# Mutating a minibinder against an HTH merR-type domain

The target was an HTH merR-type domain-containing protein from an Acidobacteriota bacterium.

Target sequence: MSTYSTVEVAELVEVSWDTLNRWIREKKFPVPPVKSLGRIRVRIWTENDVEKVRKYKSGHYRGKGSRKKRKKRTR

Starting minibinder: SSPEAMARFIIRMFKRNPREAIRFLKKLLKKAAKSLEALIKFNEILDIVMDELSKDPGMRKGAQMLKDFLDKAQKNADYPALFDEEEEEEEEQ

This is the structural model for those sequences.
């Protein structure tokens, strides 16, 4: 079973750490709970978790690549 | 290779120069953050280091600096304060 740190998730979906953390705070998608490992806090993400982030990004976030791809096609 | 061996190395760095020890810890955390397994090992190392520094009154400066480092990590899930100046993946806009 593949699991990822939050920093890895940001890399995988090609957004900044700050952007991903903001989305987590704003509850844009379901996230795994924060687990305390004594002195540090981590979230343990699965591939399903990453896919939910990707889905949110493609539908709502206009990052550099998404913005260029999405051209303004208003009806 | 053991968490105890790495912790002893870091404690020796704290004894010599706490600022260098913190810089080393930041670099180690950046590397560890790219792997959940490495983060778990990093936490084991931190736990040993903090315990030893907290027991030794002669290490109060280093212990305080480490507490400040960890406080930032605990306040922000997934270490944003440690990476905001790093901006590895963050574009400037």
């Amino acid at each position: 079973m593949s699991t990822y740190s939050t920093v890895e998730v940001a890399e995988l979906v090609e957004v900044s750490w700050d952007t991903l953390n903001r989305w987590i705070r704003e509850k844009k998608f379901p996230v795994p709970p924060v687990k305390s490992l004594g002195r540090i806090r981590v979230r343990i993400w699965t591939e399903n978790d990453v896919e939910k982030v990707r889905k949110y990004k493609s539908g709502h976030y206009r990052g550099k690549g998404s913005r260029k791809k999405r051209k303004k096609r208003t009806r | 290779s053991s968490p105890e061996a790495m912790a002893r190395f870091i404690i020796r760095m704290f004894k010599r120069n706490p600022r260098e020890a913190i810089r080393f810890l930041k670099k180690l955390l950046k590397k560890a953050a790219k792997s959940l397994e490495a983060l778990i090992k990093f936490n084991e190392i931190l736990d040993i280091v903090m315990d030893e520094l907290s027991k030794d009154p002669g290490m109060r400066k280093g212990a305080q600096m480490l507490k400040d480092f960890l406080d930032k990590a605990q306040k922000n899930a997934d270490y944003p304060a440690l990476f905001d100046e790093e901006e590895e993946e963050e574009e400037e806009q």

All structures and binding effects below were computed, not measured.

## 1. K34M/L36N/L39Y

With K34M/L36N/L39Y, the binder was predicted to bind less strongly, so the starting design remained the template, the best design so far. Binder K34 had formed a salt bridge with target E8's helix neighbor E11, L36 had rested against target T3, Y4 and I44, and L39 against target I40. The mutant could not be placed reliably. Losing a charge pair, making a hydrophobic contact polar and adding a bulky ring could each have contributed.

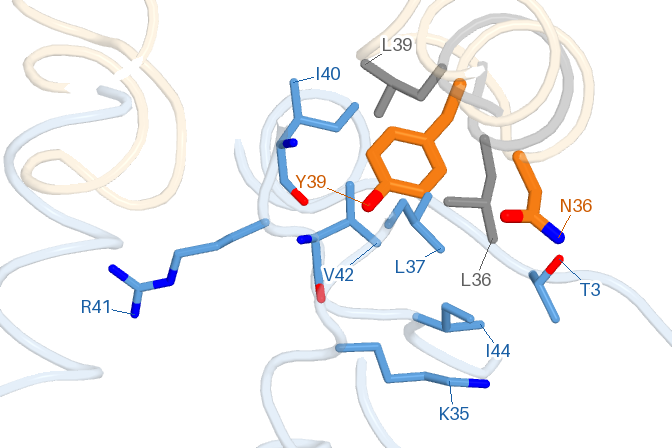
L36N and L39Y laid onto the earlier pose near target T3, I40 and I44, with old side chains gray, new ones orange and target residues blue. In every panel, a dashed line is a polar contact in that particular model; the text counts only contacts that most of the models share.

## 2. N43A/Q74N

Our model suggested that N43A/Q74N enhanced recognition of the target, and this mutant became the template. At position 43, in the binder's third helix, alanine gave up hydrogen bonds to the backbone of target L37 and R39 but still touched target L37 and I40. In the fourth helix, Q74 had bonded to target R41 through its own backbone. N74 instead bonded to the backbone of target R39 and R41 and lay against I40 and R41. The shorter amide may have suited that stretch, although the mutations were not separated here.

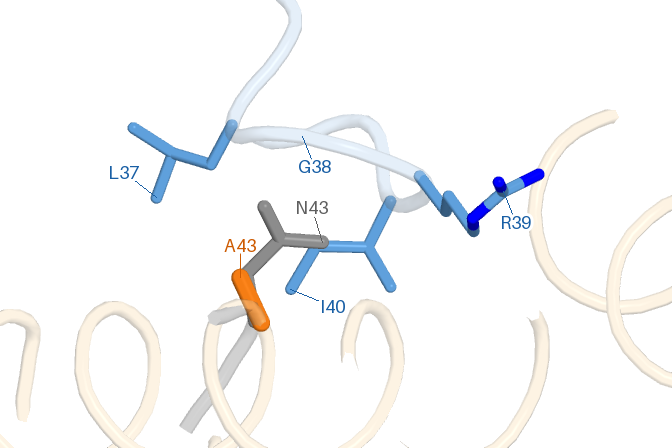
N43A beside target L37, G38, R39 and I40.

## 3. K34G/N74F/F83G

For K34G/N74F/F83G, predicted binding was lower. Binder F74 still touched target I40 and R41 and made a backbone hydrogen bond to R41, but a phenyl ring could not replace the amide's bonds. F83G removed a binder loop's contact with target V7 and W17, while position 34 was marginal before and after. The pose also shifted, which made the loss hard to assign.

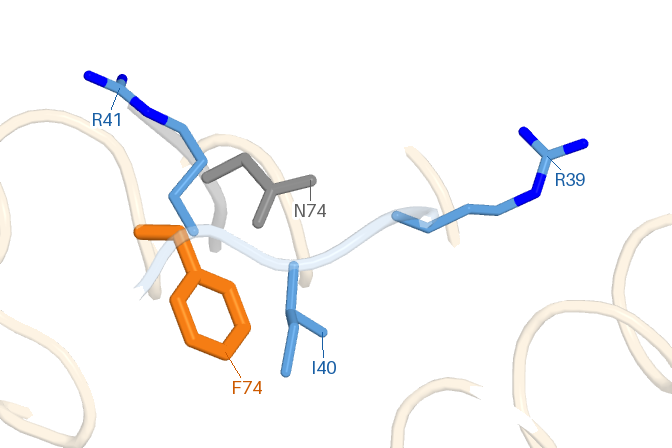
N74F beside target R39, I40 and R41.

## 4. S35N/A43F/D84Y

Carrying S35N/A43F/D84Y, the binder was expected to bind less strongly. Binder F43 traded alanine's contact with target L37 for one with V42, and binder L39 and F42 both lost touch with target I40. The large ring probably crowded a closely fitted spot. Binder loop positions 35 and 84 only grazed the target in this mutant.

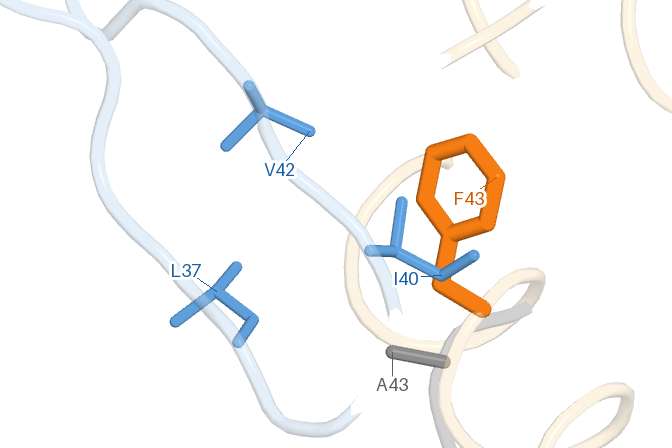
A43F among target L37, I40 and V42.

## 5. N74L/E85D/E87Q

The model suggested that N74L/E85D/E87Q hindered recognition. Binder positions 85 and 87 had no lasting target contact either way, which pointed to N74L as the likely cause. Leucine still touched target I40, but the hydrogen bonds to the backbone of target R39 and R41 vanished. Leucine resembles asparagine in shape, so the comparison suggested that polar chemistry mattered here.

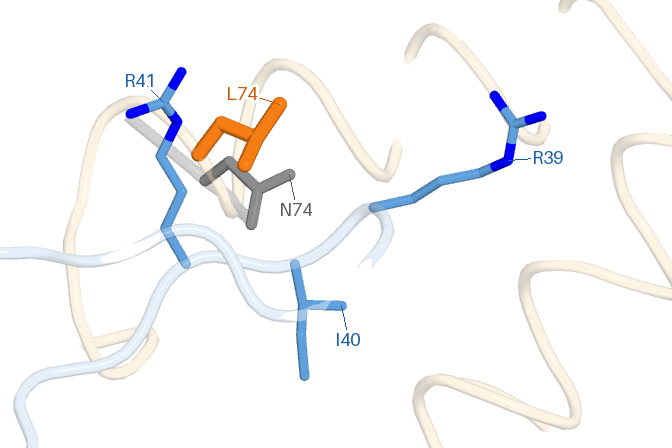
N74L next to target R39, I40 and R41.

## 6. L36M/A77P/P80A

For L36M/A77P/P80A, computed binding was about steady, and the template was kept. Binder M36 preserved leucine's contacts with target T3, Y4 and I44 and its backbone hydrogen bond to E8, and also reached S5. P77 met target V34 and R41 as alanine had, while P80A removed a contact with target W17. Either all were mild changes, or small gains and losses canceled.

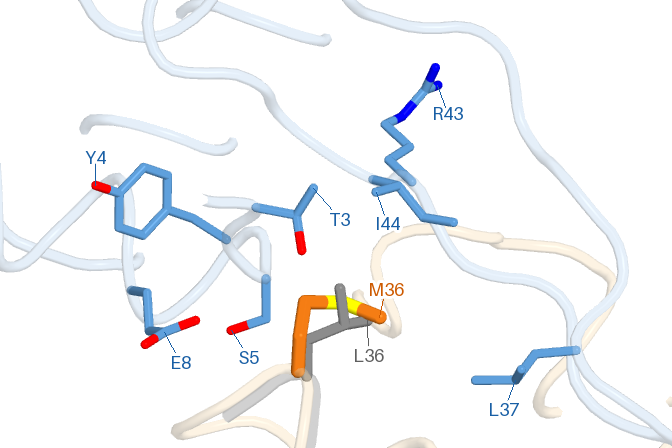
L36M with target T3, Y4, S5, E8 and I44.

## 7. A43Y/D78V/D84Y

Given A43Y/D78V/D84Y, the binder was predicted to bind far less strongly. No dependable complex emerged, so only the old contacts offered clues. Binder D78 had hydrogen-bonded to target T6 and formed a salt bridge with target R43, and valine can do neither with its side chain. Tyrosine at binder position 43 may have repeated the crowding inferred for phenylalanine. Binder D84 had made no stable contact.

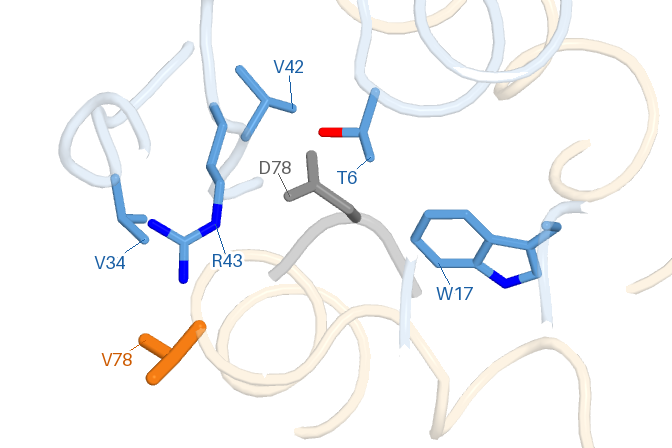
D78V laid onto the earlier pose near target T6, W17 and R43.

## 8. D47T/M50Y

Our model suggested that D47T/M50Y left recognition essentially unchanged, and the template stayed. Threonine at binder position 47 lost the salt bridge with target R39, while Y50 leaned on that arginine as methionine had. Binder D51, a helical turn beyond position 47, formed a new salt bridge with target R39. The long, flexible arginine may simply have switched partners.

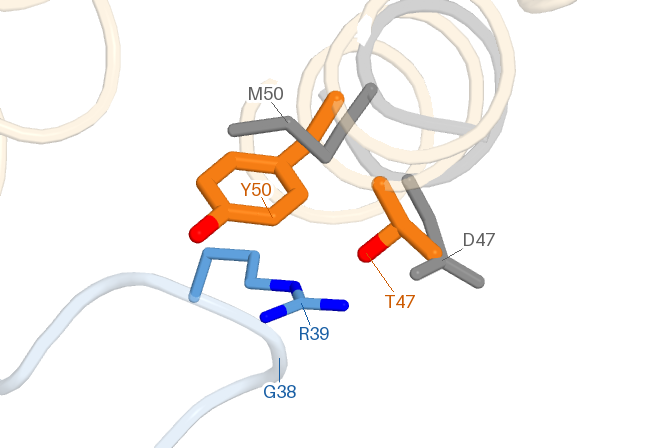
D47T and M50Y beside target G38 and R39.

## 9. N74Q/F83L

For N74Q/F83L, modelled binding was lower. Glutamine returned to binder position 74 and touched only target R41, without asparagine's hydrogen bonds. Both residues carry an amide, so the extra methylene probably put it out of register with the target backbone. Binder L83 also failed to keep phenylalanine's contacts with target V7 and W17, which may have added to the loss.

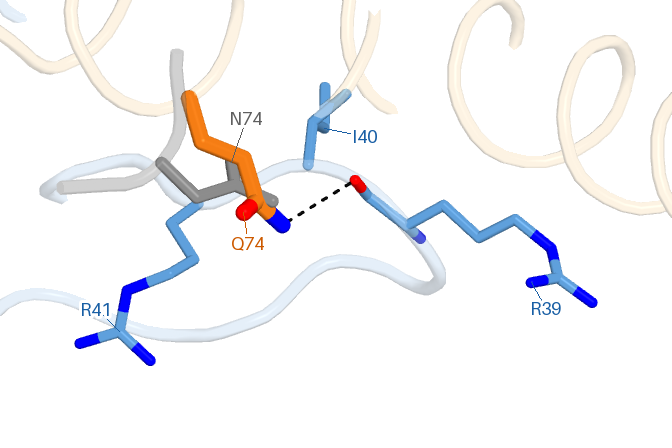
N74Q alongside target R39, I40 and R41.

## 10. L36M/Y79N/F83V

With L36M/Y79N/F83V, the binder was expected to bind about as strongly, and the mutations were not kept. Binder M36 again reproduced leucine's contacts. Y79N exchanged a hydrogen bond to the backbone of target R41 and contact with V42 for contact with W17, and binder V83 fell away from the target. The contacts did not explain why these losses cost so little, but F83 appeared dispensable in this setting.

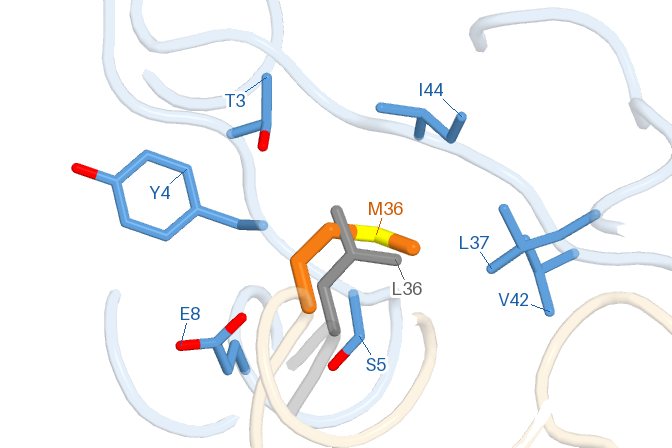
L36M near target T3, Y4, E8 and I44.

## 11. F42V/L46K/E87I

The model suggested that F42V/L46K/E87I severely hindered recognition, and it found no trustworthy pose. Binder F42 had lain against target I40, which the smaller valine might not reach. Binder L46 had only brushed target R39 and I40, but lysine there would bring a positive charge near the arginine. Both mutations could also have disturbed the binder's own core. Binder E87 had no regular partner on the target.

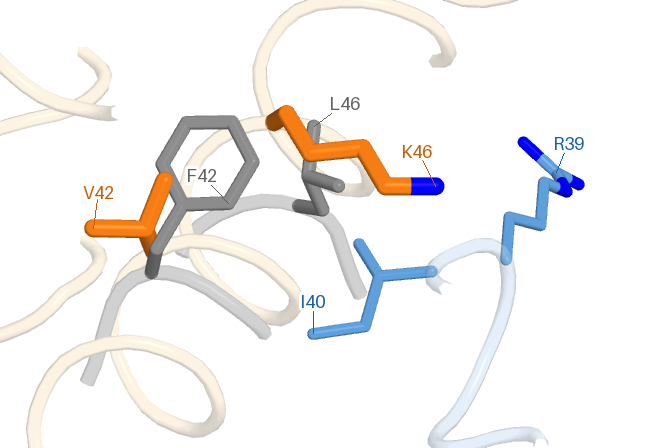
L46K and F42V near target R39 and I40.

## 12. A33Q/A77P/A81P

For A33Q/A77P/A81P, predicted binding was higher, and this mutant became the template. Binder position 33 kept its backbone hydrogen bond to target S5, and position 77 its contacts with target V34 and R41. Binder P81 newly met target W17, while D78 and Y79 gained contacts with target N21 and D78 left T6. Proline rings sit well against aromatic faces and stiffen loops. Either effect might have helped, though no mutation was isolated.

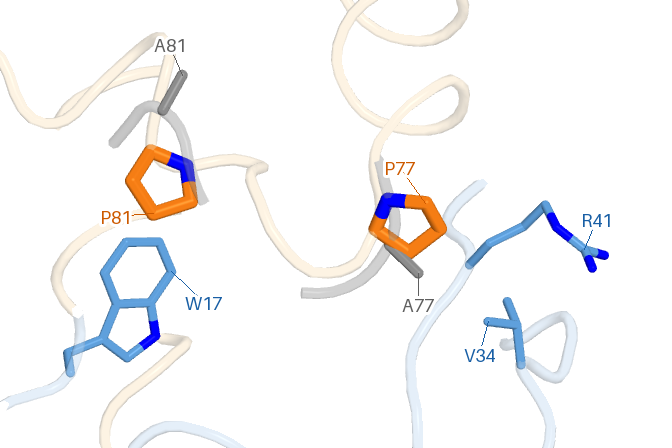
A77P and A81P with target W17, V34 and R41.

## 13. Q33V/A43V/N74G

Carrying Q33V/A43V/N74G, the binder was predicted to bind far less strongly, with no credible pose. Glycine at binder position 74 removed the amide that had held the backbone of target R39 and R41. Valine at binder position 43 added a branch where alanine had fitted against target L37 and I40. Binder Q33 had bonded to target S5 through its backbone, but valine and glycine are both poorer helix formers than the residues they replaced.

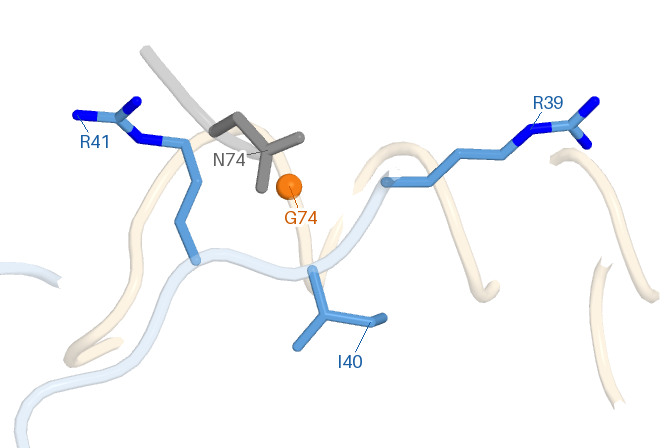
N74G by target R39, I40 and R41.

## 14. L36H/L70Y/N74Q

Our model suggested that L36H/L70Y/N74Q greatly hindered recognition, and the binder could not be positioned with confidence. Histidine put a rigid, polar ring where binder L36 had nestled against target T3, Y4, S5 and I44. Tyrosine enlarged binder L70, which had touched target R39. N74Q had already appeared in a mutant with weaker predicted binding, so all three were plausible causes.

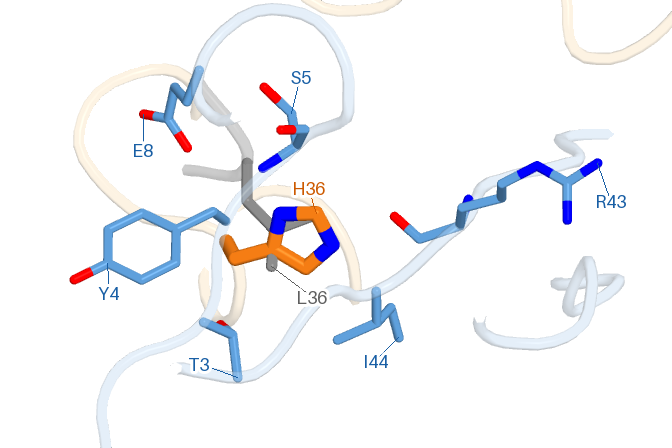
L36H among target T3, Y4, S5 and I44.

## 15. Q33F/S35H/P81Y

For Q33F/S35H/P81Y, computed binding was much lower. Binder F33 retained the backbone hydrogen bond to target S5 and even added contact with V42. However, H35 made looser contact with target E8 than serine had, and Y81 lost proline's contact with target W17. Binder D78 moved from target N21 back to T6. These modest changes did not fully explain so large a drop.

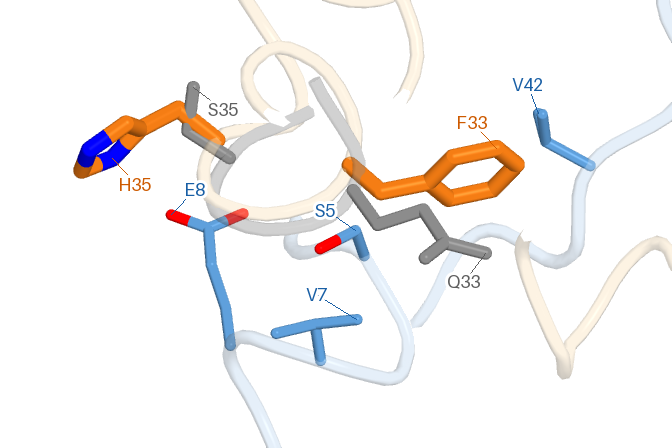
Q33F and S35H near target S5, V7, E8 and V42.

## 16. S35H/F42W

With S35H/F42W, the binder was expected to bind less strongly. Binder H35 again only skimmed target E8, and W42, despite its size, made less contact with target I40 than phenylalanine had. Binder L39 also parted from target V42, and binder I40 from target L37. Added bulk may have pushed the third helix slightly away.

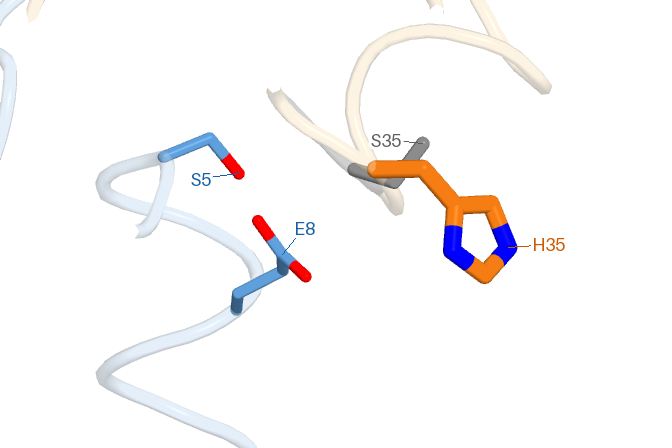
S35H beside target S5 and E8.

## 17. M50F/D78N

The model suggested that M50F/D78N hindered recognition. Binder F50 still rested on target R39, much as tyrosine had in mutant 8. Binder N78 lost the salt bridge with target R43 and the backbone hydrogen bond to target N21. Asparagine is nearly aspartate's shape but neutral, so the missing negative charge was the likeliest explanation.

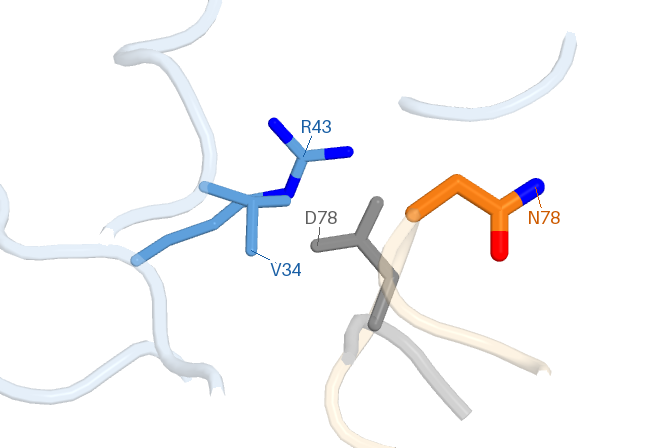
D78N near target V34 and R43, with the old binder laid onto the new pose.

## 18. Q33A/L36M/D47N

For Q33A/L36M/D47N, predicted binding was higher, and this mutant became the template. Binder A33 kept the backbone hydrogen bond to target S5. M36 exchanged contact with target S5 for V42, and N47 replaced the salt bridge to target R39 with a hydrogen bond. The binder's loop also resettled: P77 gained a backbone-to-backbone hydrogen bond with target R43, and D78 regained target T6 while leaving N21. L36M had featured in two neutral mutants, so the gain could not be credited to it alone.

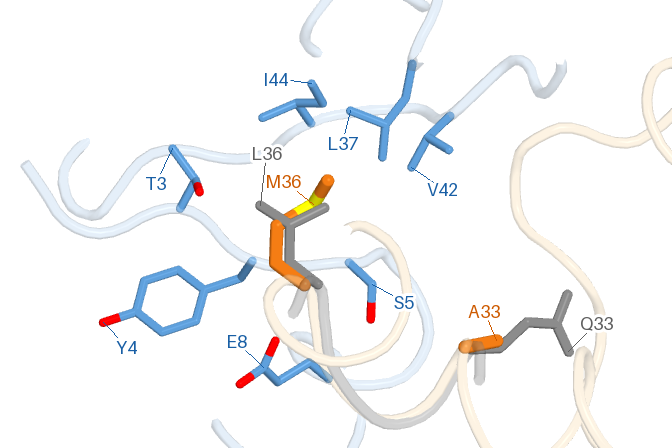
L36M and Q33A with target Y4, S5, E8, V42 and I44.

## 19. M36Y/N74Q/D78V

Given M36Y/N74Q/D78V, the binder was predicted to bind far less strongly, and no reliable pose was found. Tyrosine may have been too bulky for the site binder M36 had filled among target T3, Y4, V42 and I44. N74Q lengthened the amide that had held the target backbone, and D78V removed the partner of target T6 and R43. Their separate costs could not be told apart.

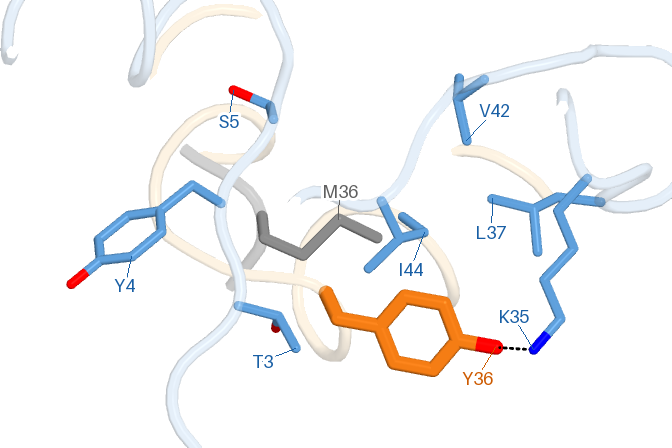
M36Y laid onto the earlier pose near target T3, Y4, V42 and I44.

## The final design and what the target wants

Mutant 18 was the best design overall. It differed from the start by L36M/N43A/D47N/Q74N/A77P/A81P, with far stronger predicted binding and a confidently modelled interface.

Final sequence: SSPEAMARFIIRMFKRNPREAIRFLKKLLKKAAKSMEALIKFAEILNIVMDELSKDPGMRKGAQMLKDFLDKANKNPDYPPLFDEEEEEEEEQ

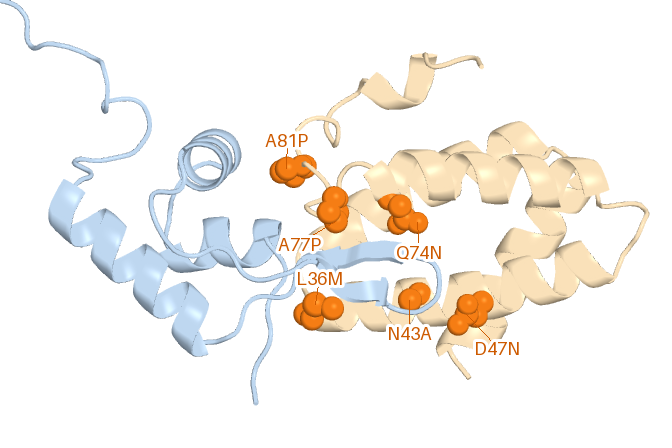
The final complex, with the target pale blue, the binder pale orange and side chains that differ from the start as orange spheres.

The predictions favored a binder fitted closely along target residues 37 to 44. The clearest preference was for asparagine at binder position 74, bonding to the backbone of target R39 and R41. Next came aspartate at binder position 78, paired with target R43 and near T6. Every mutant that replaced either had lower predicted binding, although each carried other mutations too.

For the nonpolar contacts, the predictions favored leucine or methionine at binder position 36 against target Y4 and I44, phenylalanine at 42 against target I40, and alanine at 43 against target L37 and I40. Prolines at binder positions 77 and 81 suited the loop that crossed target V34 and W17. Binder positions 47 and 50, facing target R39, were more forgiving, and no salt bridge was needed from position 47.

The changes to avoid, by these predictions, were polar or aromatic residues at binder position 36, histidine at 35, branched or aromatic residues at 43, a longer or nonpolar side chain at 74, and loss of the negative charge at 78.